Biochemist: The target is muconolactone delta-isomerase from Acidobacteriaceae: MSLIRFISLCSVLSFATLGYSQTPSMLQVPTTKVLAIGHIVGTPTGDTMRQVMPSEVRDTVNLYLAGKLDQWFVRKDTNGVVFLLNAASVDEAREMLAKLPLVESKRMEFELIPLGPLSPLRYLLQEPKSDAKP

The starting minibinder is: MNPADLTPEQREELVDRAVAKFEEHLDRLEAEEPDSPESDIEAIQFWYGILSTEEIARYAREIAAAQ

Structural biologist: Every structure and outcome here comes from computational prediction, not from an experiment.

Biochemist: Do the binder changes L14K and A18V weaken binding?

Structural biologist: Yes, predicted binding falls sharply, so both are dropped. Originally, L14 rests against target L65, and A18 grazes target V57 and V61. The variant cannot be placed reliably. A charge beside this hydrophobic patch, crowding from valine, or both could be responsible.

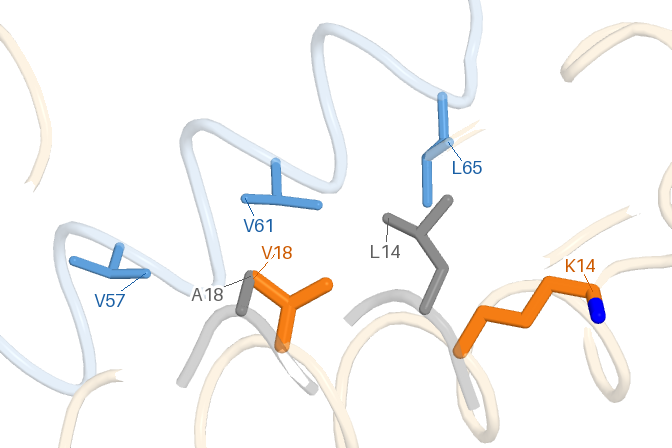
Binder changes L14K and A18V near target V57, V61 and L65, with old side chains gray, new ones orange and target residues blue. Dashes in these pictures mark polar contacts in a single prediction; the text goes by what most predictions agree on, which may be fewer bonds.

Biochemist: What is the expected affinity change with A4R and T7S?

Structural biologist: An increase, and both carry forward. Loop residue A4 hardly reaches target L65, whereas arginine lies against both L65 and G67. Binder position 7 makes no lasting contact either way, so arginine's reach is the likelier explanation.

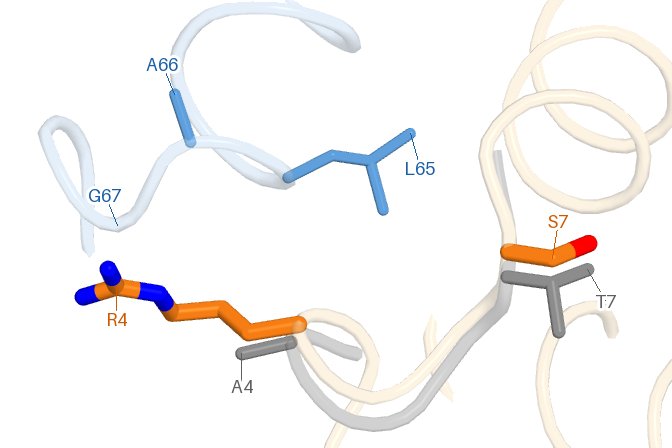
A4R and T7S, with target L65, A66 and G67.

Biochemist: Is adding I41V, E42G and L51P better, worse or the same for binding?

Structural biologist: Better, by prediction, and all three stay. Binder position 41 lets go of target N79, position 42 remains out of contact, and proline keeps leucine's backbone hydrogen bond to target W72. The binder shifts: its R4 gains target Y64 and its R11 bonds to target L65's backbone, while its D40 loses target M49 and R50. Proline may stiffen the loop favorably, but its effect isn't isolated.

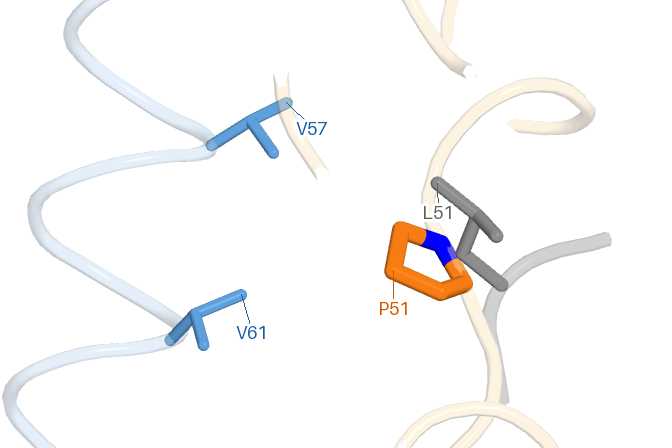
L51P, with target V57 and V61.

Biochemist: Do R11K and L26A weaken the interaction?

Structural biologist: No, the modelled interaction tightens, making this the best design so far. In the binder's first helix, K11 still leans on target L65 but lacks arginine's hydrogen bond. L26 only skims target R50 and P54, while A26 settles against R50. A smaller side chain may allow a closer fit, though the contacts don't fully explain the gain.

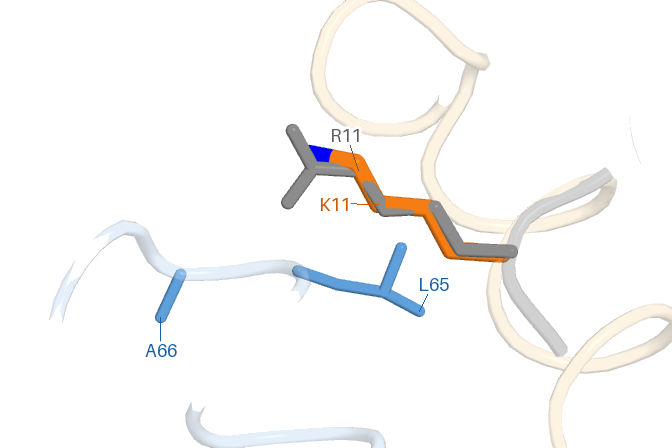
R11K, with target L65 and A66.

Biochemist: Do R4A and E38D weaken binding?

Structural biologist: Yes, they are predicted to, so neither stays. By now binder R4 hydrogen-bonds to the backbones of target Y64 and L69 and forms a salt bridge with target D70. Alanine merely brushes target L65. Binder position 38 gives up only faint contacts, so losing arginine probably matters more.

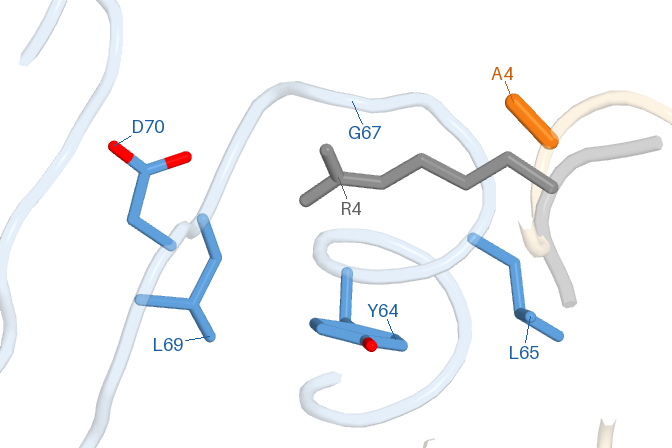
R4A, with target Y64, L65, G67, L69 and D70.

Biochemist: What should happen to affinity with E38P, I50M and T53L?

Structural biologist: No predicted change to speak of, so they aren't adopted. P38 loses glancing contacts with target P44 and M49. M50, in a binder loop, trades target M53 for T60 while keeping V57. L53, in the binder's third helix, adds target Q71 to Y64 and W72. These differences may be minor or may cancel.

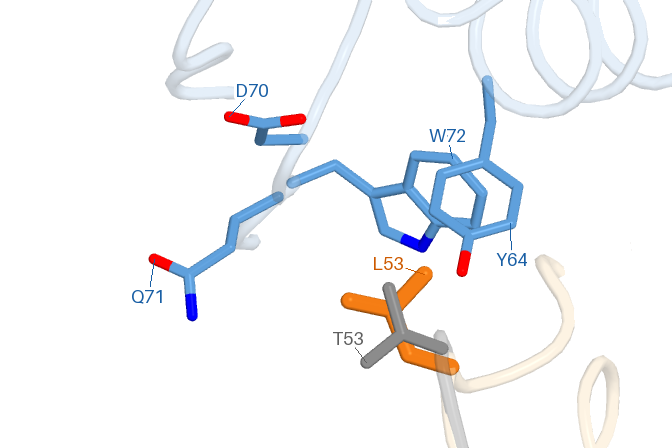
T53L, with target Y64, D70, Q71 and W72.

Biochemist: Is F22Y with P51L better, worse or the same as the best design so far?

Structural biologist: Worse for predicted binding, so both are dropped. Either ring at binder position 22 covers target M53, P54 and V57, and L51 retains the backbone bond to target W72. But the binder moves, separating its F46 from target R50 and its W47 from target V74, despite new contacts from its Y48. The added hydroxyl or a looser loop could be the cause.

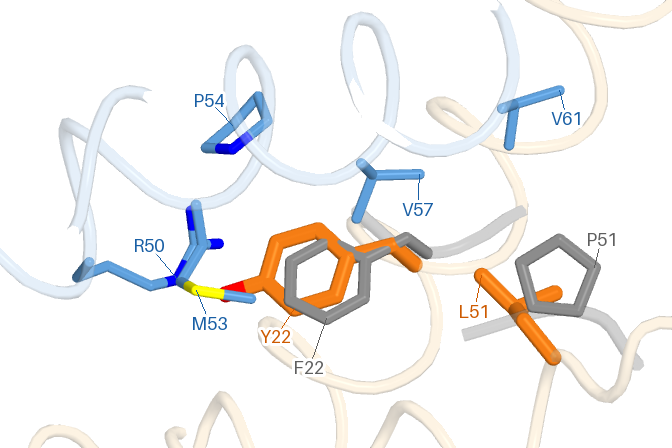
F22Y and P51L, with target R50, M53, P54, V57 and V61.

Biochemist: Do P3W, L14W and V15W weaken the interaction?

Structural biologist: Yes, greatly in the prediction, and none is kept. Binder P3 normally meets target Y64, L14 meets target L65, and V15 meets target R58 and V61. With three tryptophans, no dependable arrangement emerges. This face probably lacks room for so much bulk, however hydrophobic.

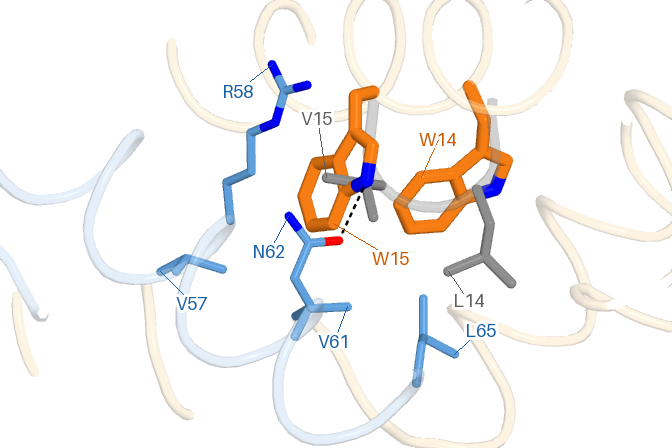
L14W and V15W, with target V57, R58, V61, N62 and L65.

Biochemist: Do F22K, S39L and I56L weaken binding?

Structural biologist: Yes, computed binding declines, and they are set aside. The binder shifts, and K22 loses phenylalanine's hold on target M53, P54 and V57. Binder position 39 stays out of contact, and L56 preserves isoleucine's packing on target V61, Y64 and W72. That points to lysine being a poor substitute for a ring on a nonpolar surface.

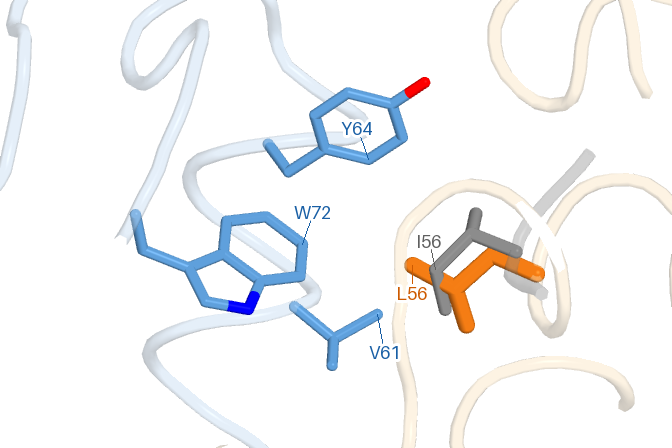
I56L, with target V61, Y64 and W72.

Biochemist: What affinity change is expected from S39L, I44E and P51F?

Structural biologist: A decrease, so none carries forward. In the binder's second helix, I44 grazes target V74 and R75, whereas E44 sits against target V81, perhaps an uncomfortable neighbor for a charge. L39 finds no partner, and F51 keeps the backbone bond to target W72. The binder also repositions, so losing proline may contribute.

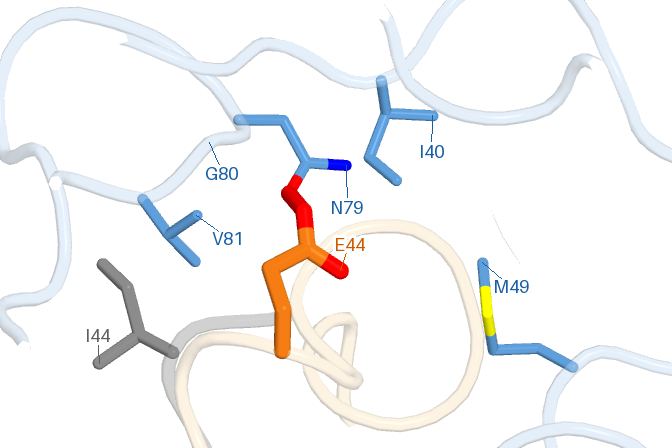
I44E, with target I40, M49, N79 and V81, and the old binder overlaid on the new pose.

Biochemist: How does a design with E38R, S39F and I56G compare with the best design so far?

Structural biologist: Its predicted binding is far worse, and it is discarded. In a shifted pose, R38 brushes target N79 and F39 gains target M49, but G56 abandons target V61, Y64 and W72. Glycine removes a hydrophobic side chain and can destabilize a helix, which plausibly outweighs the new loop contacts.

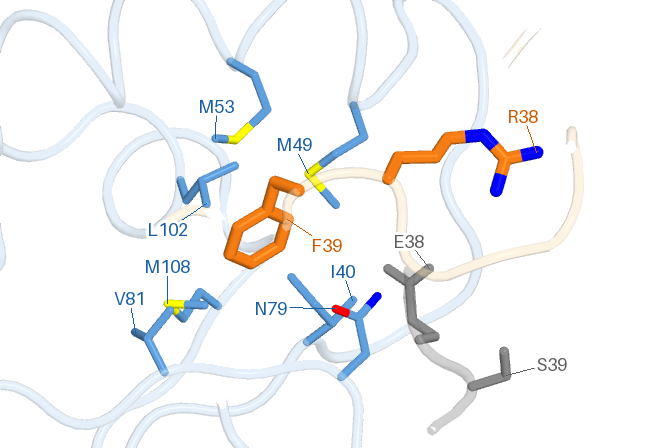
E38R and S39F, with target M49, M53, N79 and V81, and the old binder overlaid on the new pose.

Biochemist: Do R4K, K11L and D40E weaken the interaction?

Structural biologist: Yes, the modelled interaction weakens, so they are left behind. Despite its positive charge, K4 holds none of arginine's contacts. L11 still meets target L65, and E40 loses only a light touch on target N79. Lysine probably cannot reproduce the hydrogen bonding of arginine's broad guanidinium group.

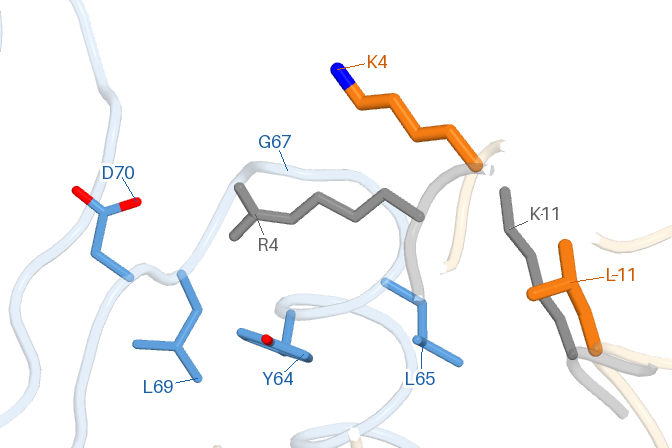
R4K and K11L, with target Y64, L65, G67, L69 and D70.

Biochemist: Do L14R, V19W and F46Q weaken binding?

Structural biologist: Yes, the predicted loss is large, and all are dropped. Beforehand, L14 contacts target L65, V19 fits against target P54, V57 and R58, and F46 lies on target R50. Afterwards there is no trustworthy pose to inspect. Added charge, crowding and the missing ring are all possible causes.

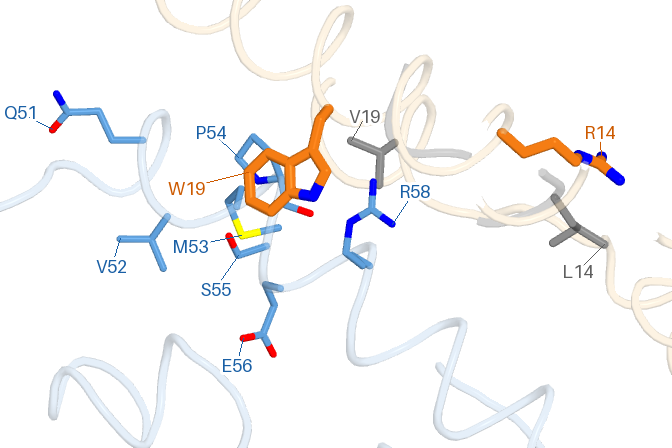
L14R and V19W overlaid on the earlier design's pose, with target M53, P54, E56 and R58.

Biochemist: What is the expected affinity change with E33R and Q45L?

Structural biologist: Essentially none, so the best design so far stands. Binder position 33 has no stable contact with either charge. L45 picks up target R50 as neighboring binder F46 loses it, which may be an even exchange.

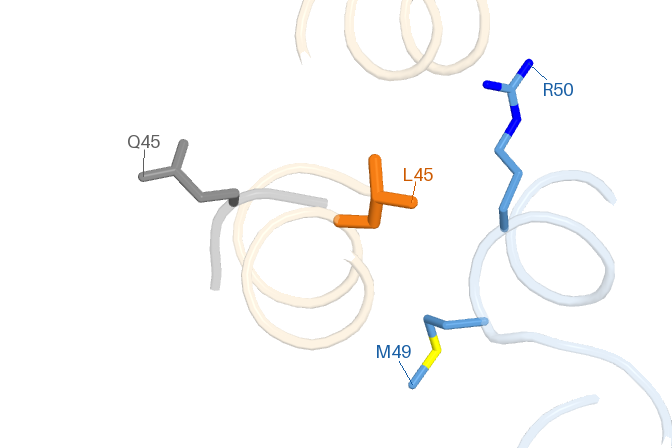
Q45L, with target M49 and R50, and the old binder overlaid on the new pose.

Biochemist: Are R4K, E12D and D27A together better, worse or the same?

Structural biologist: Worse in predicted binding, so none stays. Here K4 lies against target Y64, L65 and G67, but without arginine's hydrogen bonds or salt bridge. On the binder's first helix, the shorter D12 loses the salt bridge to target R58, and A27 loses the one to target R50. Any of these losses could contribute.

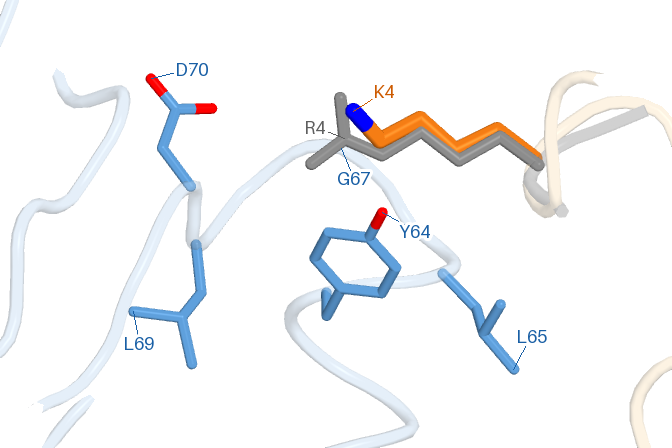
R4K, with target Y64, L65, G67, L69 and D70.

Biochemist: Do R4A and G42E weaken the interaction?

Structural biologist: Yes, the computed interaction is weaker, and neither is retained. Alanine loses arginine's whole network, from target Y64 to D70. Binder position 42 has no steady partner before or after, again implicating position 4.

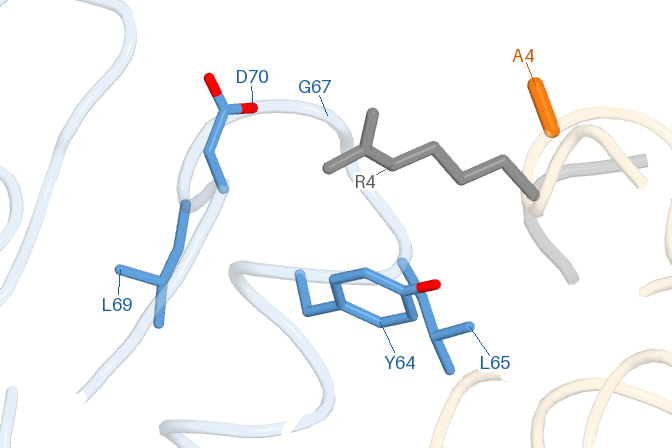
R4A, with target Y64, L65, G67, L69 and D70.

Biochemist: Do R4V and A18M weaken binding?

Structural biologist: Yes, according to the prediction, so both are dropped. V4 only skims target residues Y64 through G67, and its side chain cannot hydrogen-bond. M18 meets target V61 more fully than alanine does, but the binder shifts and its W47 loses target V74 and N79. The added packing apparently doesn't compensate.

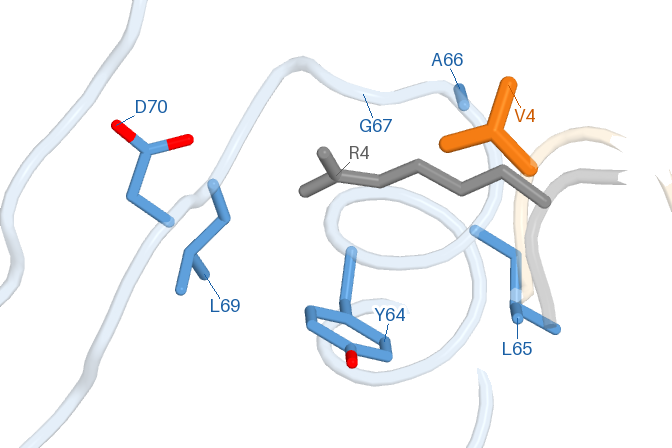
R4V, with target Y64, L65, A66, G67, L69 and D70.

Biochemist: Which design is best overall?

Structural biologist: The one carrying A4R, T7S, R11K, L26A, I41V, E42G and L51P. Its predicted binding is far better than the starting design's, and its interface is modelled with confidence.

Its sequence is: MNPRDLSPEQKEELVDRAVAKFEEHADRLEAEEPDSPESDVGAIQFWYGIPSTEEIARYAREIAAAQ

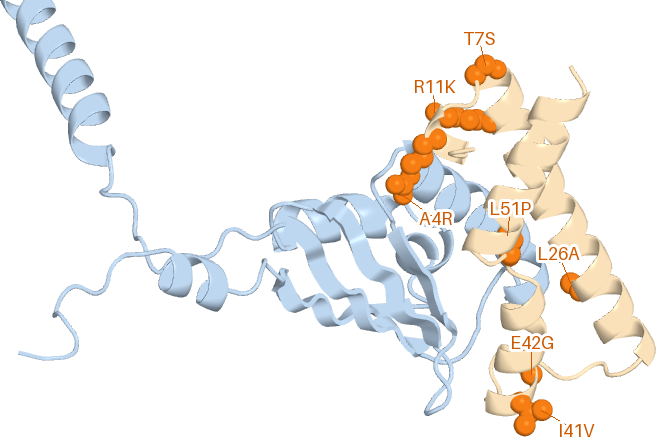
The final complex, with the target pale blue, the binder pale orange and side chains that differ from the start as orange spheres.

Biochemist: What does this target want from a binder?

Structural biologist: The changes come in groups, so individual preferences are inferences. The predictions most consistently favor arginine at binder position 4, reaching target D70 and the backbones of target Y64 and L69. Designs with alanine, lysine or valine there all fare worse.

They also favor a hydrophobic face on the binder's first helix, with L14, V15, V19 and F22 following the target helix from M53 to L65. Acidic residues flank it: binder E12 and D16 pair with target R58, and binder D27 and E30 with target R50, beside the binder's small A26.

Further along, binder F46 covers target R50, and binder W47 nestles among target M53, V74, V81, L102 and M108. Proline is favored at binder position 51, whose backbone bonds to target W72, and a branched hydrophobic side chain at 56 covers target V61, Y64 and W72.

The predictions argue against putting charges or tryptophans into the first helix's hydrophobic face, shortening or removing its salt-bridging acids, and placing glycine at binder position 56.